# A nanobody against a DUF3168 domain-containing protein

The surface we will look at belongs to a DUF3168 domain-containing protein. The nanobody covered a stretch of loop and helix carrying tyrosines and acidic side chains, along with neighbouring strands and loops where hydrophobic and charged residues mingled. Every structure and outcome here was predicted by computer, and none was tested in an experiment.

The target sequence: MEDIMMKIYKAITDNQEIMNNVNKNDIKFYDYPNAQEIKTTCIVIDPIDTPKPSDFADDDNMTYEYLFQIDIFVKQNTGINGRVLSDRLVFLLQRIMWEQLGFGETSSIKPEYIKDFKLYHQAKRFEGKQYYKI

The starting nanobody: QVQLVESGGGLVQPGGSLRLSCAASGFTISEYIMTWVRQAPGKGPEWIADIFRDRAKIRDDSTKGRFTISRDNAKNTLYLQMTSLKPEDTALYYCTAFRYPRSEDEKSLYYRGPGTQVTVSS

The two are predicted to dock like this:
């Protein structure tokens, strides 16, 4: 679990366009922020389920199925279109998860504008396999 | 029915202490970001403290070292322990419960209580 979470973190932080829009300290594991404290952008990486074994092939190799949810929060501020930025970040995230890590999007939480906090929120769920040699 | 009910406010002298309670019904507070907010006359709302999962945060400006947030999941109740109270702490204190959607068709959930008045005066 921790190894794959750090792989996701590294893949996100290696993307300059994402990092132009989010501070490294605002990319969190498990830690959902209070909406009032979000100043610009926040990304939360959260495992939804424990890894489960799969592909018990006829040798001693096996894979584990992982399910993650990744949330994107964008504060609407003067000089930006928060909806457009939110959609762009989610697109980049989906490409990173698929192209770099082989995680396919399985579902999404519909975009919401949370008016009381001027906050755009959406999330994607990703499923993928990690190969382990026993 | 969802309900948040604050209690424990009142008149207290400078340097005194109060413990505020926020009793929740109709939902489980451990699933929510629980927040204490205060609003003084003529001012906007001010976030004081929140607690979610295993994390508690206290705003460190005017309340540093004086306020502590906690909860009792078995009683479904949120607490704010206030010490060394000052006249500038005079405000209506209320709790909120907020949850981000966790399923595809769910929207965010946001509840707030009516509040309890805290007055710090000689």
């Amino acid at each position: 679990m921790e190894d794959i979470m750090m792989k996701i973190y590294k893949a996100i932080t290696d993307n300059q366009e994402i990092m132009n829009n989010v501070n490294k300290n605002d990319i969190k594991f498990y830690d959902y922020p209070n909406a009032q404290e979000i100043k610009t952008t926040c990304i939360v990486i959260d495992p939804i389920d424990t890894p489960k074994p799969s592909d018990f092939a006829d040798d001693d190799n096996m894979t584990y199925e992982y399910l993650f949810q990744i949330d994107i929060f964008v504060k609407q501020n003067t000089g930006i279109n928060g909806r457009v930025l939110s959609d762009r970040l989610v697109f980049l995230l989906q490409r990173i998860m698929w192209e770099q890590l082989g995680f396919g999007e399985t579902s999404s939480i519909k975009p919401e504008y949370i008016k009381d906090f001027k906050l755009y929120h959406q999330a994607k769920r990703f499923e993928g396999k990690q190969y382990y040699k026993i | 029915q969802v309900q948040l009910v604050e209690s424990g406010g009142g008149l207290v002298q400078p340097g005194g202490s109060l413990r505020l309670s926020c009793a929740a019904s109709g939902f489980t507070i451990s699933e929510y970001i629980m927040t204490w907010v205060r609003q003084a006359p003529g001012k906007g709302p001010e976030w004081i403290a929140d607690i979610f999962r295993d994390r508690a945060k206290i705003r460190d400006d005017s309340t540093k070292g004086r306020f502590t947030i906690s909860r009792d999941n078995a009683k479904n109740t949120l607490y704010l322990q206030m010490t060394s109270l000052k006249p500038e702490d005079t405000a209506l204190y209320y709790c909120t419960a907020f949850r981000y959607p966790r399923s595809e068709d769910e929207k965010s959930l946001y509840y707030r209580g009516p509040g309890t008045q805290v007055t710090v005066s000689s």

Residues are numbered sequentially along each chain, with no antibody numbering scheme. Each candidate was made from, and compared with, the best design so far, which we will call the baseline.

## I33T

Following I33T in CDR1, predicted binding to the target was reduced. The isoleucine had rested against target N34, and with the smaller, more polar threonine the nanobody could not be placed with confidence. A loss of nonpolar contact may have been responsible.

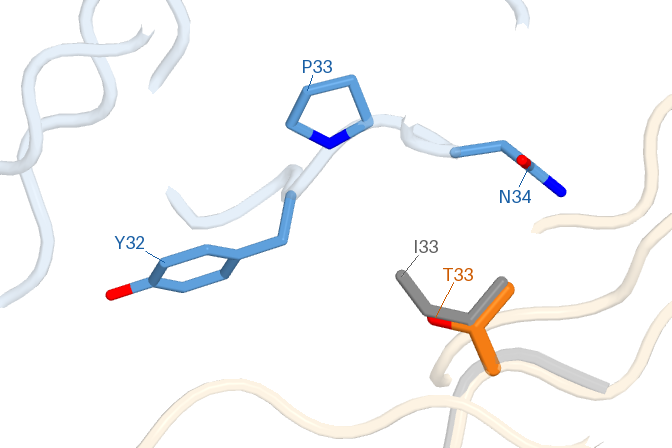
I33T overlaid on the earlier pose near target Y32, P33 and N34, with the old side chain gray, the new one orange and the target's residues blue. In every panel, a dashed line is a polar contact in that particular model; only those that persist from model to model count as bonds in the text.

## I33V

A note on I33V: predicted binding went down. Valine kept the branched, nonpolar character but was one carbon shorter, and it also gave no reliable pose. Taken with threonine, this suggested that isoleucine's reach toward target N34 mattered.

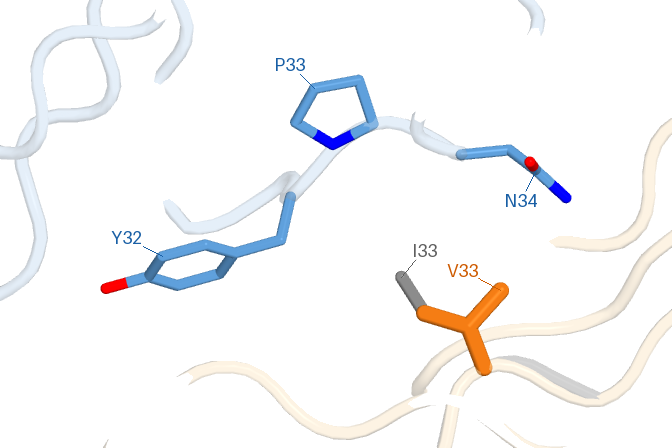
I33V overlaid on the earlier pose, beside target Y32, P33 and N34.

## E104T

The computed verdict on E104T in CDR3 was that binding worsened. The glutamate had only grazed target S107, S108, I109 and K110, yet the variant's placement was uncertain. Perhaps a negative charge near target K110 helped, but such light contacts did not settle the matter.

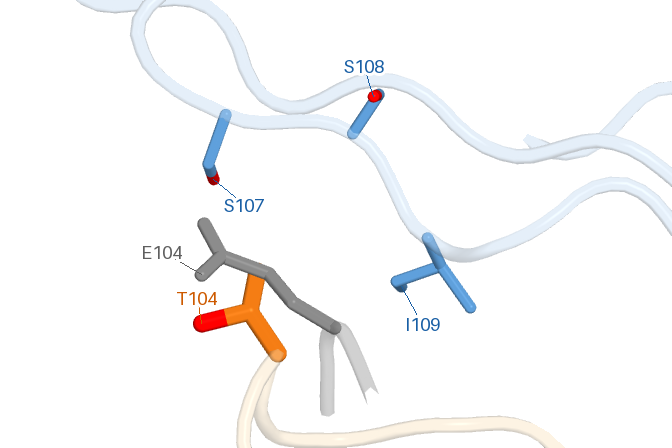
E104T with target S107, S108 and I109.

## R102S

According to the prediction, the R102S variant bound worse than the baseline. This CDR3 arginine had hydrogen-bonded to target R125 through its backbone. Serine has the same backbone atoms, so that bond alone did not explain why no dependable pose emerged.

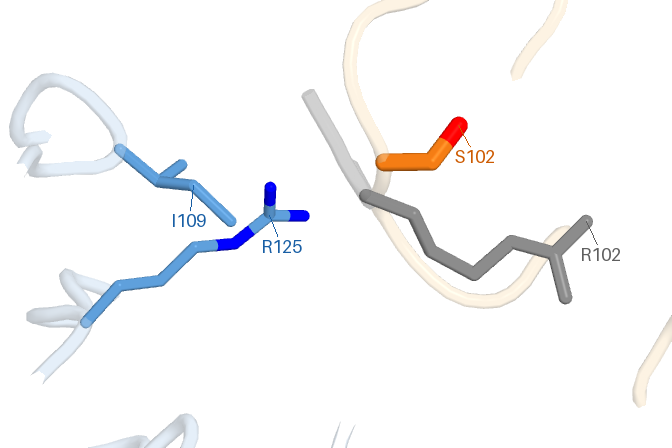
R102S laid onto the earlier pose, near target I109 and R125.

## F52V

Following F52V in CDR2, modelled binding weakened. The phenylalanine had lain against target Y32, whereas the valine variant had no clear position on the target. A small, branched side chain probably could not supply the broad surface of an aromatic ring.

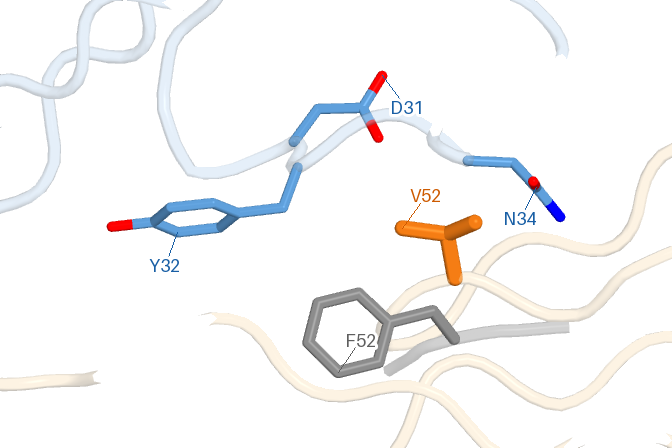
F52V superimposed on the earlier pose, with target D31, Y32 and N34.

## P101H

For P101H in CDR3, note that expected binding fell. Proline had nestled against target I109 and H121, both on strands. With histidine the complex could not be modelled confidently, possibly because the larger, polar ring had too little room.

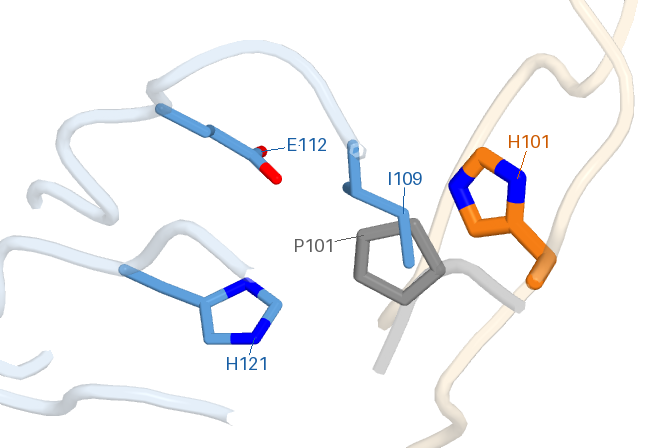
P101H laid onto the earlier pose, beside target I109, E112 and H121.

## Y100K

The verdict on Y100K in CDR3 was poorer predicted binding. The tyrosine had sat among target Y32, F73, I114 and H121 and hydrogen-bonded to the backbone of target P33. Lysine gave no trustworthy pose, and its flexible, charged chain seemed ill suited to these largely aromatic surroundings.

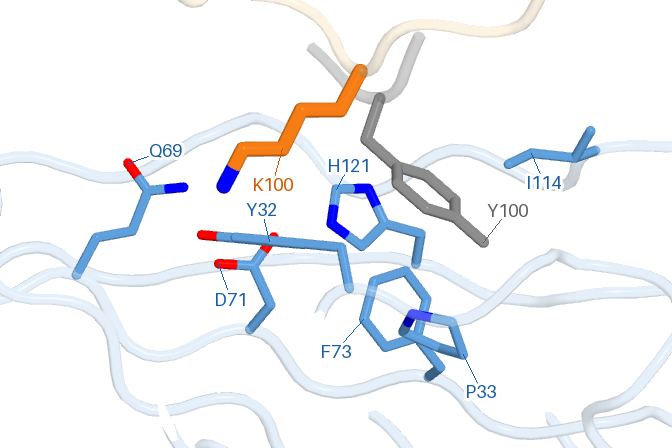
Y100K overlaid on the earlier pose, among target residues including Y32, P33, F73, I114 and H121.

## Y100L

According to the prediction, the Y100L variant bound less well than the baseline. Its placement, too, was unresolved. Leucine is hydrophobic but lacks tyrosine's ring and hydroxyl, so greasiness alone apparently did not satisfy the pocket around target Y32 and F73.

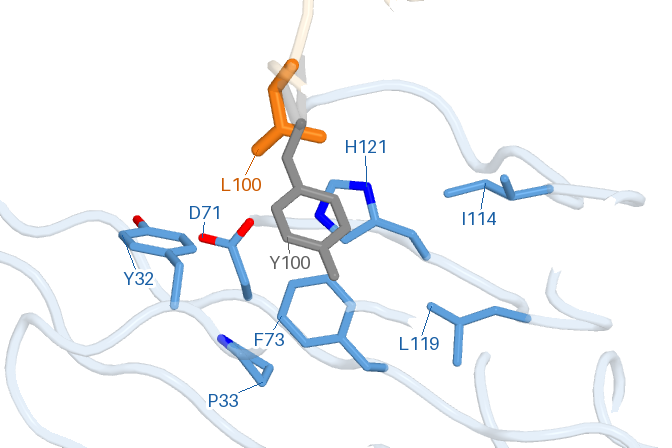
Y100L overlaid on the earlier pose, among target residues including Y32, F73, I114 and H121.

## Y100W

Following Y100W, predicted binding was essentially unaltered. Tryptophan kept tyrosine's packing partners and the bond to the target P33 backbone, and it also touched target A35. Of the side chains tried, the pocket thus seemed to prefer aromatic ones able to donate a hydrogen bond.

Elsewhere, the binder's framework W47 gained contact with target N34, and binder R59 took over from K57 in a salt bridge with target E37. Binder F98, however, lost its packing against target I114 and F117. Gains and losses may have cancelled, and the baseline kept its tyrosine.

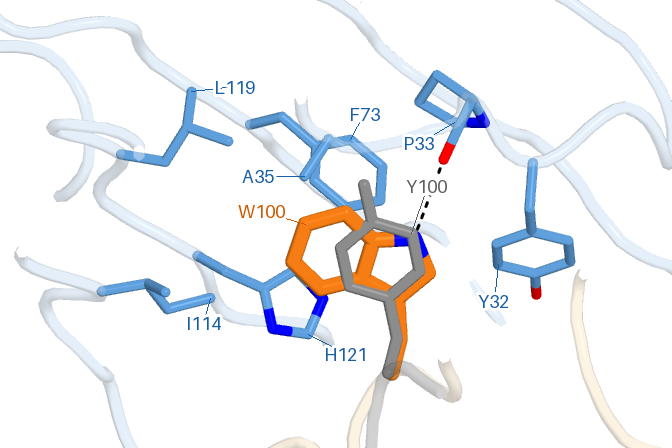
Y100W among target residues including Y32, P33, A35, F73, I114 and H121.

## K107Y

A note on K107Y in CDR3: computed binding went down. The lysine had only brushed target E112, and the tyrosine variant found no convincing pose. Losing a positive charge near that glutamate was a possible cause, though the contact was thin evidence.

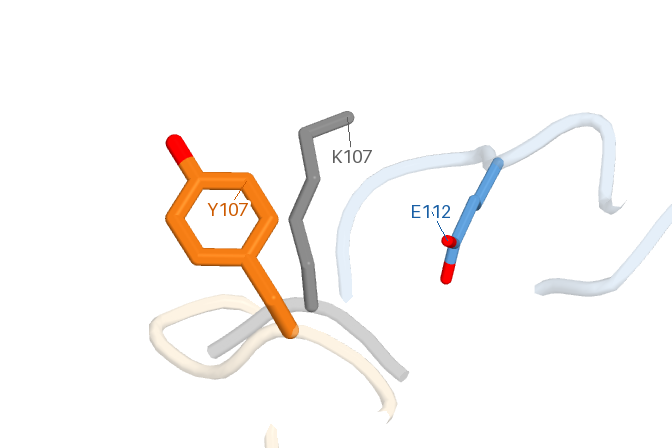
K107Y laid onto the earlier pose, next to target E112.

## P101A

The verdict on P101A was that predicted binding improved. Where proline had pressed against target I109 and H121, alanine only skimmed those residues and target E112. Further along CDR3, binder Y110 gained contact with target D116.

A small side chain without proline's backbone constraint may have let the loop settle differently, a reading that also fitted the poor result with bulky histidine. P101A was carried forward into the baseline.

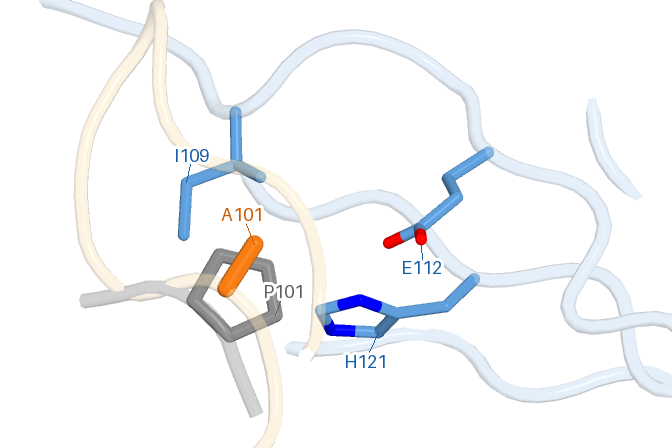
P101A with target I109, E112 and H121.

## R55W

According to the prediction, the R55W variant bound worse than the new baseline. This CDR2 arginine had both packed against target D31 and formed a salt bridge with it. Tryptophan offered bulk without charge and left the pose in doubt, suggesting that the charge pairing mattered.

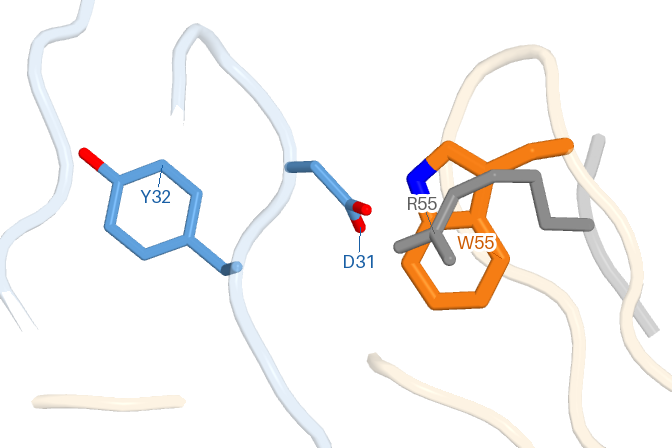
R55W with target D31 and Y32.

## K57R

Following K57R in CDR2, predicted binding was greatly enhanced. In the baseline, the lysine had scarcely reached E37 on the target's helix, whereas arginine formed a salt bridge with it. Binder R55 also gained a hydrogen bond to the backbone of target Y32, while binder D50 lost its packing against target N34.

The charge had not changed, so geometry was the likelier explanation. Arginine reaches a little farther, and its flat guanidinium group pairs well with a carboxylate. K57R joined P101A in the baseline.

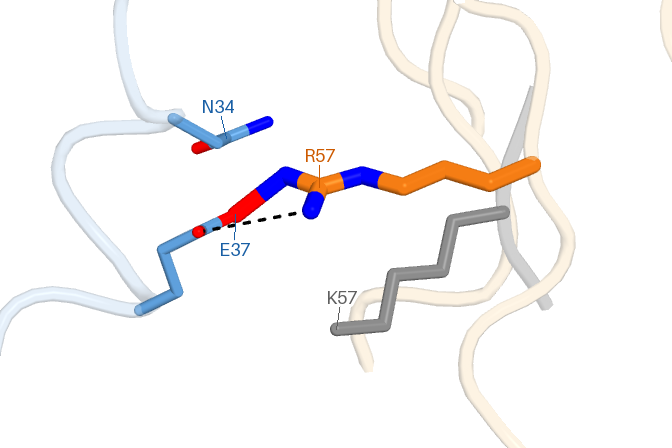
K57R with target N34 and E37.

## S108T

For S108T in the binder's CDR3, note that predicted binding stayed about level. Threonine preserved both the backbone and side-chain hydrogen bonds to target E112 and added packing against target I114. Meanwhile binder Y100 lost its packing with target H121, which may have offset the gain. The baseline retained serine.

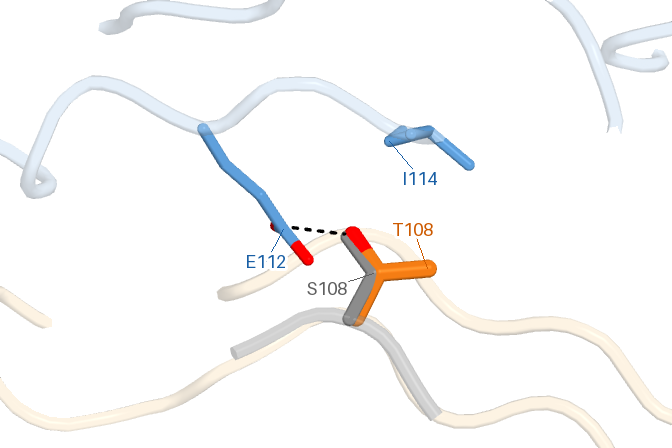
S108T with target E112 and I114.

## R53S

The computed verdict on R53S in CDR2 was that binding worsened sharply. The arginine had lain against target Y30 and Y32, hydrogen-bonded to the Y30 backbone and formed a salt bridge with target D46. Serine made no lasting contact.

Its neighbours suffered too: binder F52 lost its packing against target Y32, and binder R55 lost its bond to that residue's backbone. The long arginine appeared to brace this whole part of CDR2.

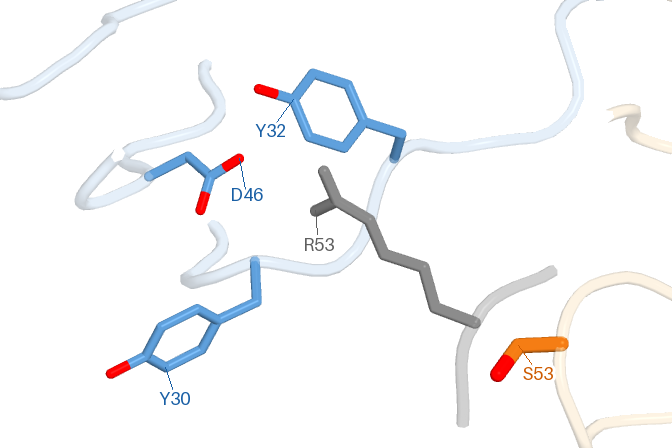
R53S with target Y30, Y32 and D46.

## L109K

According to the prediction, the binder with L109K in CDR3 bound better than the baseline. Neither leucine nor lysine touched the target consistently, so the contacts did not explain the gain. An effect on loop shape or overall charge was conceivable. The replacement was kept alongside P101A and K57R.

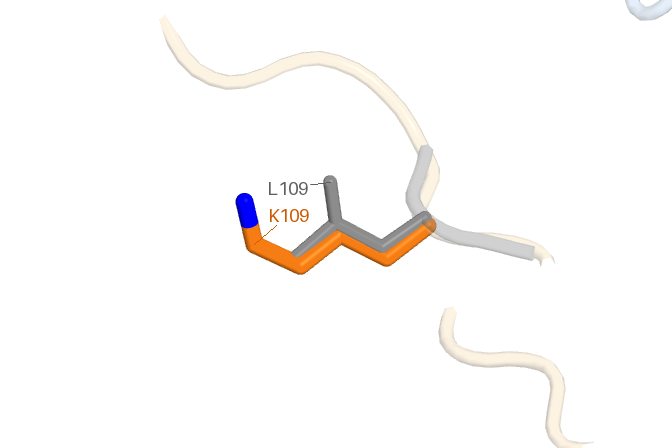
L109K, with no target residue near enough to be drawn.

## R53V

Following R53V, predicted binding was greatly reduced. Valine held no stable contact where arginine had packed against target Y30 and Y32 and bonded to the Y30 backbone. Binder R55 again lost its bond to the target Y32 backbone.

This baseline already lacked the salt bridge to target D46, so arginine's value probably went beyond that pairing to its reach and hydrogen bonding. The arginine stayed.

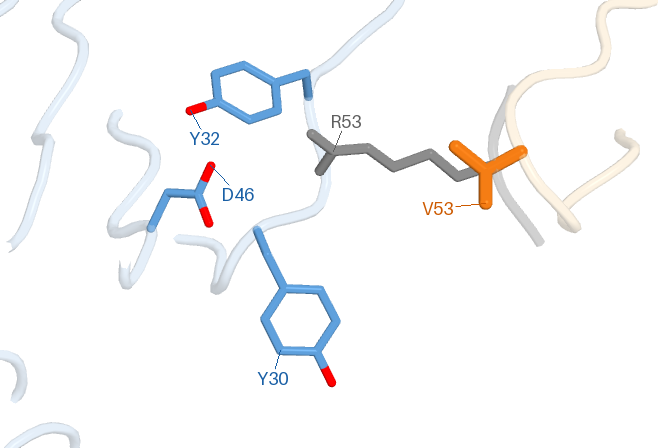
R53V with target Y30, Y32 and D46.

## P101A, K57R and L109K together

The best design overall carried these three replacements. It was predicted to bind far better than the starting nanobody, with moderate confidence in the modelled interface.

Its sequence: QVQLVESGGGLVQPGGSLRLSCAASGFTISEYIMTWVRQAPGKGPEWIADIFRDRARIRDDSTKGRFTISRDNAKNTLYLQMTSLKPEDTALYYCTAFRYARSEDEKSKYYRGPGTQVTVSS

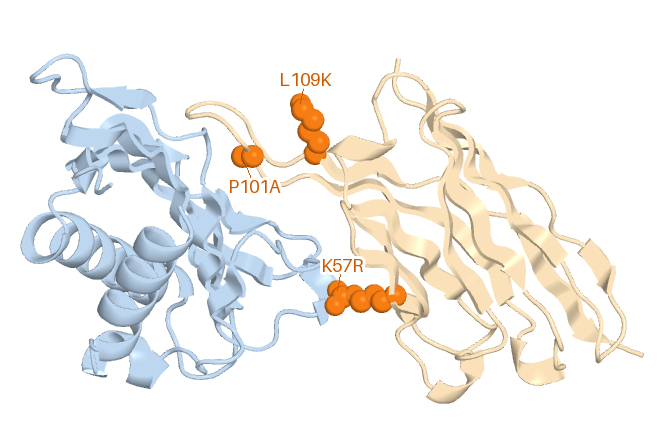
The whole final complex, with the target pale blue, the binder pale orange and the side chains changed by P101A, K57R and L109K as orange spheres.

## What this target wants from a binder

So what should we take away? Along the target's loop and helix, the predictions favored arginines in CDR2: binder R53 against target Y30 and Y32, R55 paired with target D31, and R57 with target E37. Beside them, they preferred binder F52 on target Y32 and binder I33 on target N34.

In CDR3, they favored tyrosine or tryptophan at 100, a small alanine at 101, and serine or threonine at 108 to hydrogen-bond with target E112. They also preferred binder R102, E104, K107 and K109, for reasons the contacts left unclear.

The changes they disfavored in the binder were shorter side chains at 33, 52 and especially 53, nonaromatic ones at 100, bulky histidine at 101, and tryptophan in place of the positive charge at 55.